Design review: a minibinder against a bacterial DUF6881 domain-containing protein

Target sequence: MSRRTYIMVDHVHCHGDMPVRICSELDENRYELRKVEVFRDGSIGYAYDDIEAGPTGLGKLPVPPLEEIAQDPYEIFFPKEITQEEFEQIWKEIVEGAR

Starting binder, 91 residues: LPKKKYRLTVKFLDLQDGMRLVDEQIAVVEAANSEELAAAIREAVRELGYEPRPGPLLPVSDVAGFVASPKSDPSLLYYVHAKIRDYRPGQ

In silico complex, binder last:
Amino acid sequence: MSRRTYIMVDHVHCHGDMPVRICSELDENRYELRKVEVFRDGSIGYAYDDIEAGPTGLGKLPVPPLEEIAQDPYEIFFPKEITQEEFEQIWKEIVEGAR
Amino acid sequence: LPKKKYRLTVKFLDLQDGMRLVDEQIAVVEAANSEELAAAIREAVRELGYEPRPGPLLPVSDVAGFVASPKSDPSLLYYVHAKIRDYRPGQ
Repeated sequence: MSRRTYIMVDHVHCHGDMPVRICSELDENRYELRKVEVFRDGSIGYAYDDIEAGPTGLGKLPVPPLEEIAQDPYEIFFPKEITQEEFEQIWKEIVEGAR
Repeated sequence: LPKKKYRLTVKFLDLQDGMRLVDEQIAVVEAANSEELAAAIREAVRELGYEPRPGPLLPVSDVAGFVASPKSDPSLLYYVHAKIRDYRPGQ
């Protein structure tokens, strides 16, 4: 049975073209399956399969363990694991609501 | 293994000046797997005139992050923010 992981990463920075919040569904090998990004101005992007909305696309490298993200010496990240239910609520509100 | 093409949008952020954006470049790389992609990203940064610091890339989302210095001034430290996308002809 495939195990999926759901994460939220907040990223503190001053750049308008980089997301401040990244919500991801990861497969068992930690590759992104679905993703929502929120930017400083409140705009959103999302991606799944071959669909890219806004500037957002699925990652090409596996997402490292959250402890490694949190301990990055140069970037200010606040990663956490979220539940599937939390991710599905975000997806529904942002991706399905935007349709 | 067949190689795939990727387009990189590479930002250089000044670690010694509040992560201020100091350079942004586009590169195209080829790789057959994730290990080759990580190596190709570092080599692309070298071709852009920067020397990457040893160690692994830290991918978060669609971005690979690592430290590099301009070859012209190794005392400068930039955080490299390499956004990775599929290559699309005409881009």

The site combines hydrophobic patches with charged and polar groups, many of them in loops. In the starting design, L58, P59 and V60 on binder strand 4 cover target L61, P64, I69, D72 and F77, and the following loop places S61 and D62 beside target K35 and E37. Binder strand 6 runs from Y79, against target Y74 and E75, to I84 and D86, both against target K60. Binder K11 and R88 add salt bridges to target D17 and E52, respectively.

All structures and binding effects here are computed rather than measured. Every edit is to the binder, and each candidate is built on and compared with the best design so far.

The first candidate carries P59D, in strand 4. After this edit, the binder is predicted to bind more loosely. The proline rests against target L61 and P64. Aspartate keeps the L61 contact and adds a hydrogen bond to its backbone, but gives up P64. Elsewhere, binder D62 and K83 gain contacts, while Y79 leaves target Y74 and R88 loses its salt bridge. The new hydrogen bonds probably do not repay the lost contacts and the cost of putting a charge on a nonpolar patch. P59 stays.

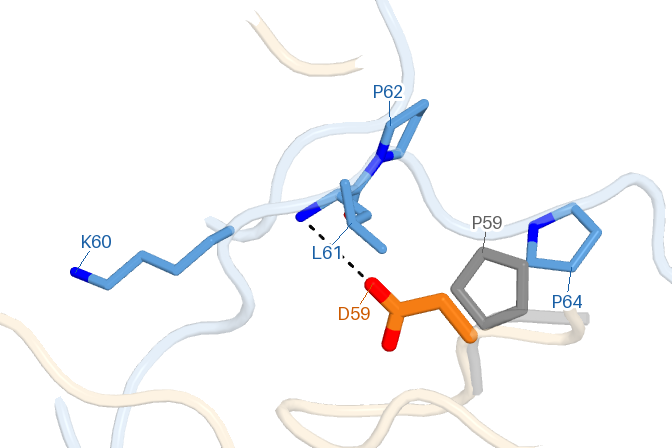
P59D beside target K60, L61, P62 and P64, with the old side chain in gray, the new one in orange and target residues in blue. Only one of the repeated predictions is pictured each time, with dashes for its possible hydrogen bonds; the text goes by what most predictions agree on, which may be fewer bonds.

The next edit is R88N, in the loop after strand 6. From what the model says, it likely diminishes binding. Arginine reaches target E52 to form a salt bridge, whereas the shorter, neutral asparagine finds no lasting partner. Losing that charge pair is the simplest explanation, and the starting design is retained.

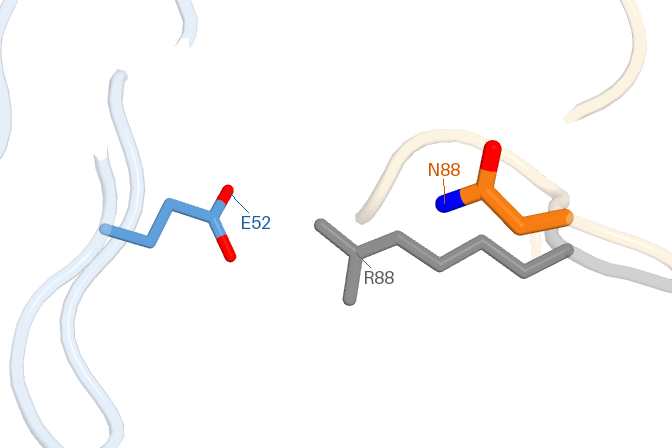
R88N shown with target E52.

The S34D variant, edited in helix 1, is predicted to bind the target better. Serine only grazes target Y31 and L61. Aspartate settles against both and forms a hydrogen bond with Y31. A carboxylate is a good acceptor for a tyrosine hydroxyl, and the extra reach appears to turn a marginal contact into a useful one. S34D is carried forward.

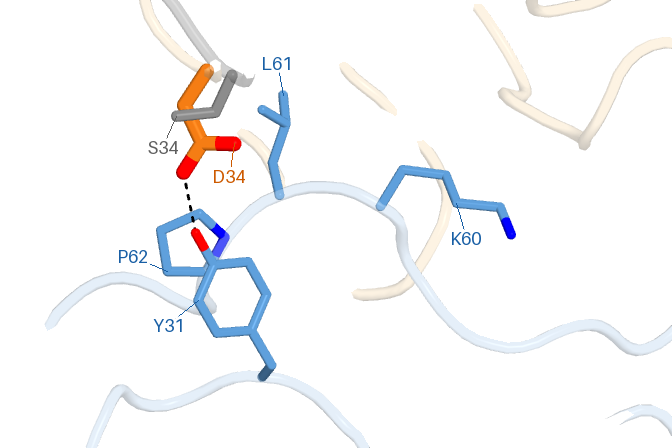
S34D shown with target Y31, K60, L61 and P62.

Under I84W, in strand 6, computed affinity for the target goes down sharply. Isoleucine lies against target K60, whose long hydrocarbon stem offers a nonpolar surface. With tryptophan, the binder cannot be placed reliably on the target, so there are no new contacts to interpret. The indole may simply be too large for the space. I84 stays.

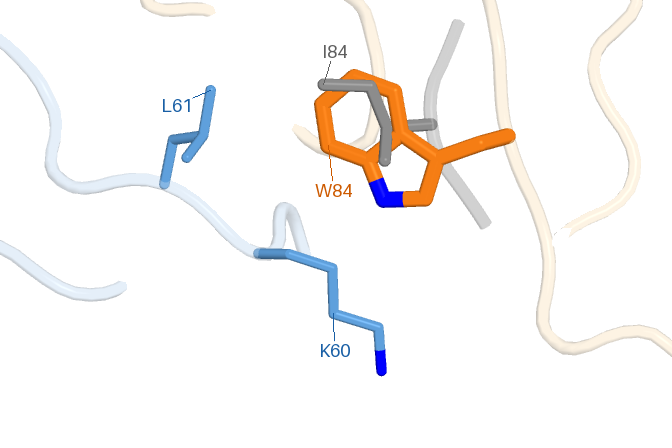
I84W shown with target K60 and L61.

With S61G installed in the loop after strand 4, the candidate is expected to be a superior binder. Serine contacts target I22 and hydrogen-bonds to K35, while glycine only brushes target E32, K35 and G59. Farther away, binder H81 gains a hydrogen bond to target E75. The local contacts alone do not explain the gain, but a smaller, more flexible residue may let the neighboring strands seat better. The best design so far becomes S34D/S61G.

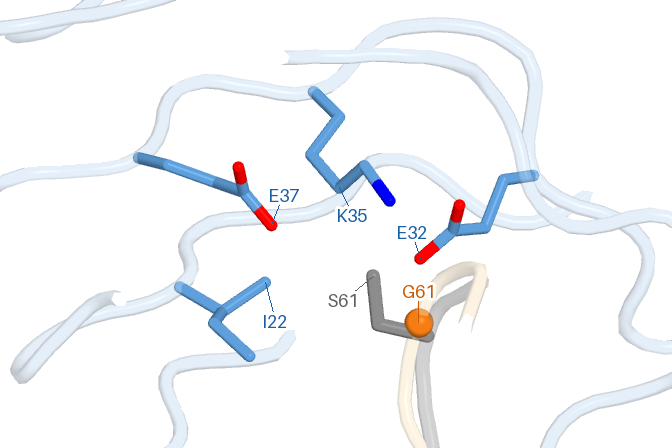
S61G shown with target I22, E32, K35 and E37.

After the loop edit M19F, the binder shows a large predicted loss in affinity relative to the best design so far. M19 makes a backbone hydrogen bond to target H15, which gives way to phenylalanine packing against target H13 and M18. Binder L13 and V60 also gain packing, but strand 6 suffers: Y79, H81 and I84 lose interactions with target Y74, E75 and L61, respectively. The rigid ring seems to shift the binder at the expense of more valuable contacts. The edit is dropped.

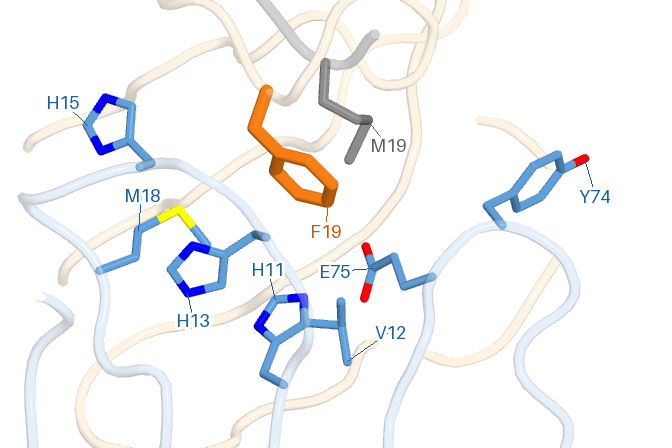
M19F shown with target H11, V12, H13, H15, M18, Y74 and E75.

The K83R variant, edited in strand 6, is modelled as binding the target far worse. Both side chains are positive, and both only skim target P55. The one contact lost is between binder R85 and target G57, which hardly explains an effect this large. K83 is kept.

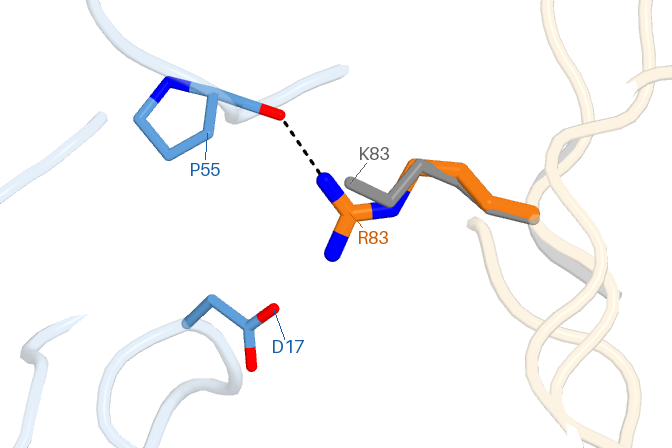
K83R shown with target D17 and P55.

Under L58I/R88P, in strand 4 and the loop after strand 6, predicted affinity falls steeply. Isoleucine contacts target D72 just as leucine does. R88 has no stable target contact in the best design so far, and proline makes none either. Binder R85 again leaves target G57. Branching near the backbone at 58 or a constrained backbone at 88 could be responsible, but the contacts do not settle it. Neither edit is kept.

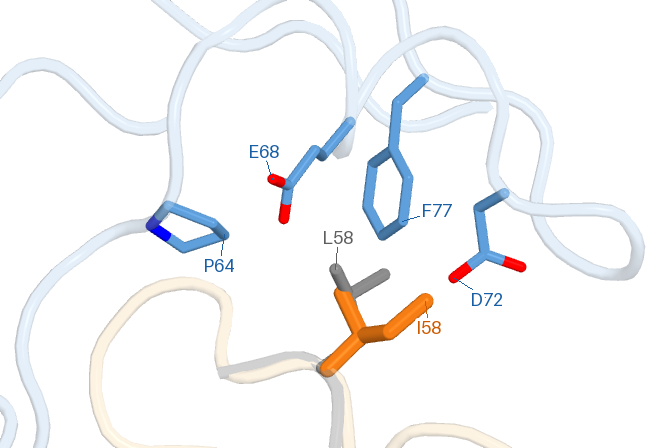
L58I shown with target P64, E68, D72 and F77.

With K11L/D86E installed in strands 1 and 6, the candidate is expected to be a much inferior binder. Beforehand, K11 forms a salt bridge with target D17, and D86 forms one with target K60. Afterward, no trustworthy bound arrangement emerges. Leucine removes one charge and glutamate moves the other outward by a carbon, so both pairs may be disturbed, though neither edit can be blamed alone. Both are discarded.

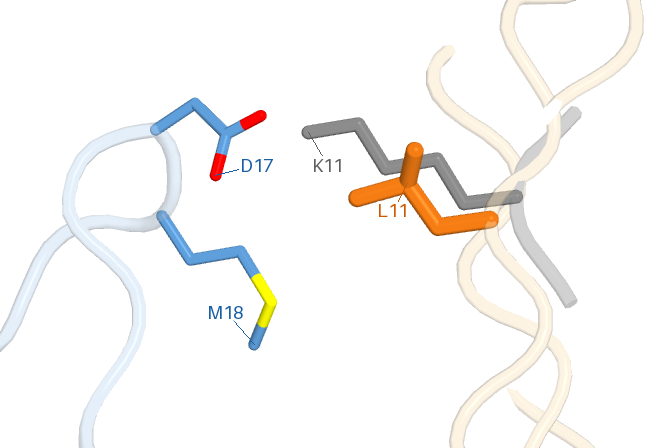
K11L shown with target D17 and M18.

After I84V, in strand 6, the binder shows a large loss in computed affinity. In the best design so far, isoleucine touches both target K60 and L61. Valine, one carbon smaller, reaches only K60. Binder D62 also loses its salt bridge to target K35, and R85 its contact with target G57. This suggests that the full length of isoleucine helps seat the surrounding interface, and I84 remains.

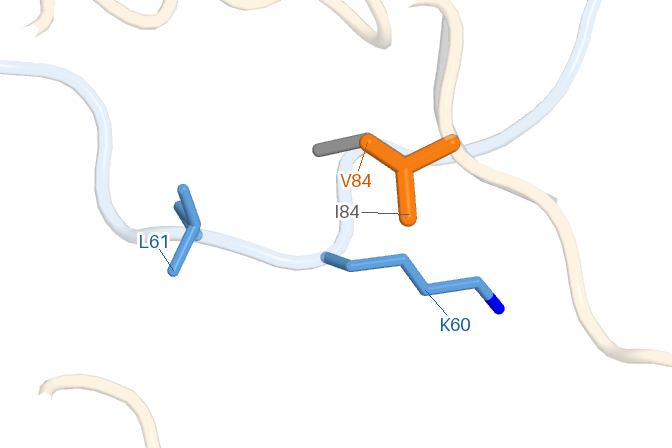
I84V shown with target K60 and L61.

I84W comes up again, now on the S34D/S61G background. After this edit, the binder is predicted to bind far more loosely. Isoleucine's fit against target K60 and L61 gives way to a complex too uncertain to interpret. With both a larger and a smaller hydrophobic residue faring badly, position 84 appears to depend on shape as well as nonpolar character. The edit is not retained.

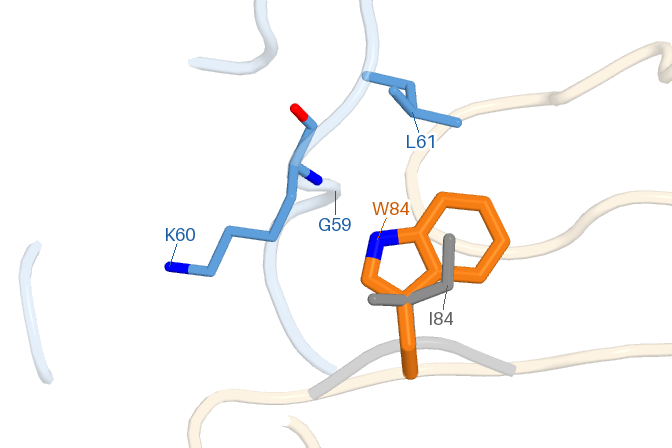
I84W shown with target G59, K60 and L61.

The next candidate is D34P/R53H, in helix 1 and a loop. According to the model, the pair likely diminishes binding. Proline cannot make aspartate's hydrogen bond to target Y31 and has only glancing contact with Y31 and L61. Histidine loses arginine's hydrogen bond to target Y74. Binder Y79 gains a hydrogen bond to target D72, while R85 comes off target G57. The loss at 34 fits the earlier benefit of aspartate, but the two effects are not separated. Neither edit goes forward.

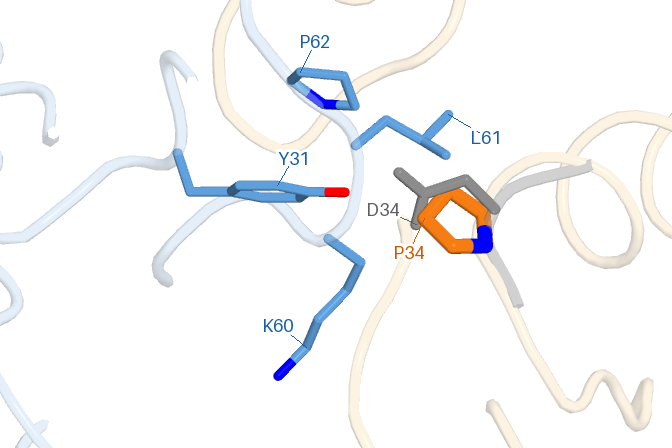
D34P shown with target Y31, K60, L61 and P62.

The L15V/R88V variant, with both edits in loops, is predicted to bind the target worse. Position 15 stays against target Y74, and position 88 has no steady partner before or after. Binder L77 gains contact with target Y74 and binder Y79 with target D72, while R85 loses target G57. These changes do not account for the decline, a reminder that added contacts need not mean a better design. The pair is dropped.

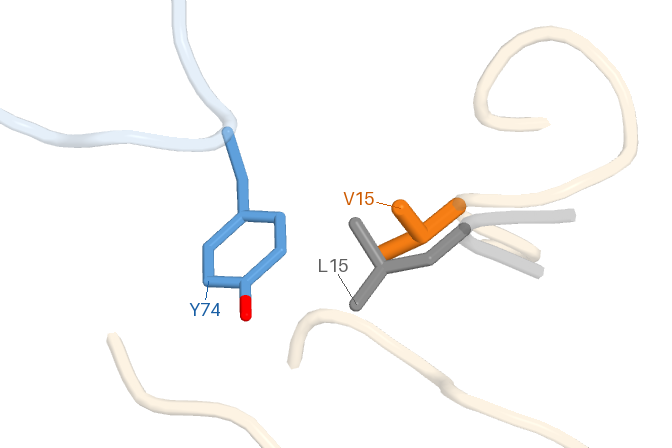
L15V shown with target Y74.

Under D34Y/L58N, in helix 1 and strand 4, modelled affinity goes down greatly. Tyrosine lies against target L61 and P62 but abandons aspartate's hydrogen bond and packing with target Y31. Asparagine replaces leucine's packing against target D72 with a hydrogen bond. Losing Y31, putting a polar group on a hydrophobic stretch of strand, or both could explain the result. D34 and L58 stay.

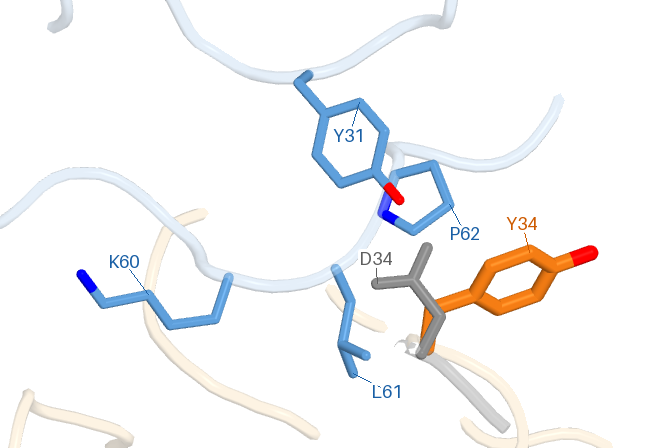
D34Y shown with target Y31, K60, L61 and P62.

With A64K installed in strand 5, the candidate is predicted to be a far inferior binder. Alanine lightly touches target L61, and lysine finds no stable contact. Binder P59 comes off target L61, D62 moves away from target E37 and onto G59, and K83 gains a hydrogen bond to the backbone of target P55. The long, charged side chain probably forces the binder to shift, at a cost that easing the repulsion between binder D62 and target E37 does not cover. A64 is kept.

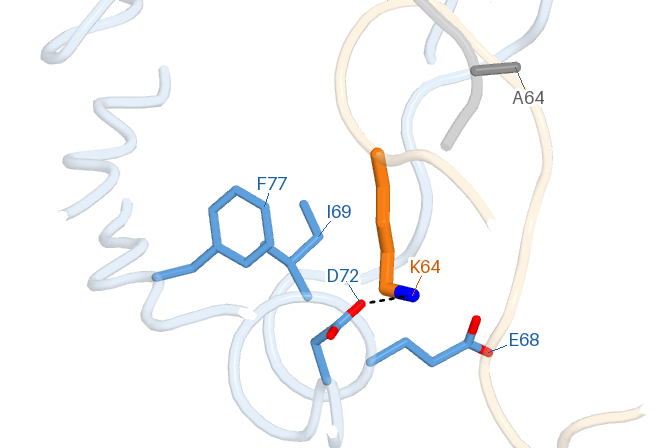
A64K shown with target E68, I69, D72 and F77, with the old binder laid onto the new pose.

After R53E/Y79R, in a loop and strand 6, the binder shows a predicted gain in affinity over the best design so far. Glutamate at 53 gives up the hydrogen bond to target Y74 and scarcely touches it. Arginine at 79 preserves tyrosine's packing against target Y74 and E75 and adds salt bridges to target D72 and E75. Its long stem and positive tip suit this aromatic, acidic loop and plausibly drive the gain, although Y79R is never tested alone. Binder L58 also gains target I69. Binder R85 leaves target G57 here too, so that change is a poor explanation for the earlier losses. Both edits are kept.

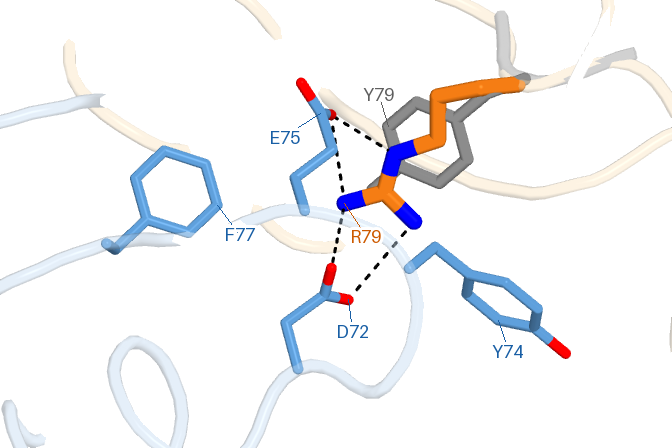
Y79R shown with target D72, Y74, E75 and F77.

The best design overall is S34D/R53E/S61G/Y79R. It is predicted to bind far better than the starting design, and its interface is modelled with confidence.

Final binder sequence: LPKKKYRLTVKFLDLQDGMRLVDEQIAVVEAANDEELAAAIREAVRELGYEPEPGPLLPVGDVAGFVASPKSDPSLLYRVHAKIRDYRPGQ

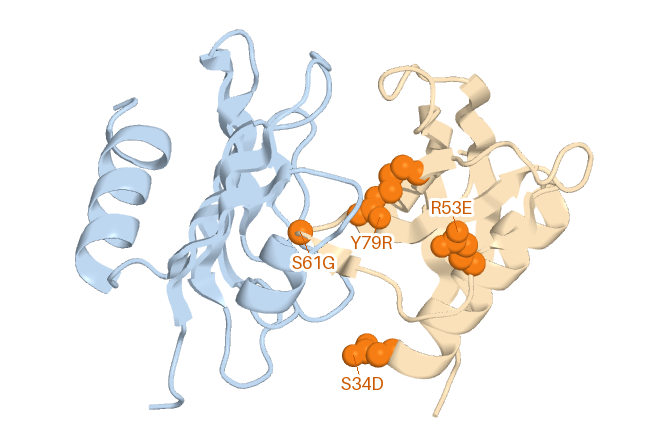
The whole final complex, with the target in pale blue, the binder in pale orange and the side chains that differ from the start as orange spheres.

The predictions favor a closely fitted nonpolar center. Binder L58, P59 and V60 cover the target patch around L61, P64, I69 and F77, with binder L37 also against target L61. At position 84, isoleucine suits target K60 and L61 far better than valine or tryptophan. Nearby, small residues are preferred: glycine over serine at 61 and alanine over lysine at 64.

Around that center, they favor polar side chains with specific partners. Binder D34 accepts a hydrogen bond from target Y31, and binder R79, introduced together with E53, pairs with target D72 and E75. Binder H81 also hydrogen-bonds to target E75, and M19 keeps its backbone bond to target H15. In the final model, binder K11, D62, R85 and D86 form salt bridges with target D17, K35, E52 and K60, respectively, though none of these binder positions is tested on its own.

The predictions argue against resizing position 84, adding charge at 59 or 64, and putting phenylalanine at 19. Replacing D34 or L58 also looks risky, on the evidence of paired edits only. Even conservative swaps such as K83R and I84V carry large predicted costs, so each edit is best judged by its effect on the whole interface.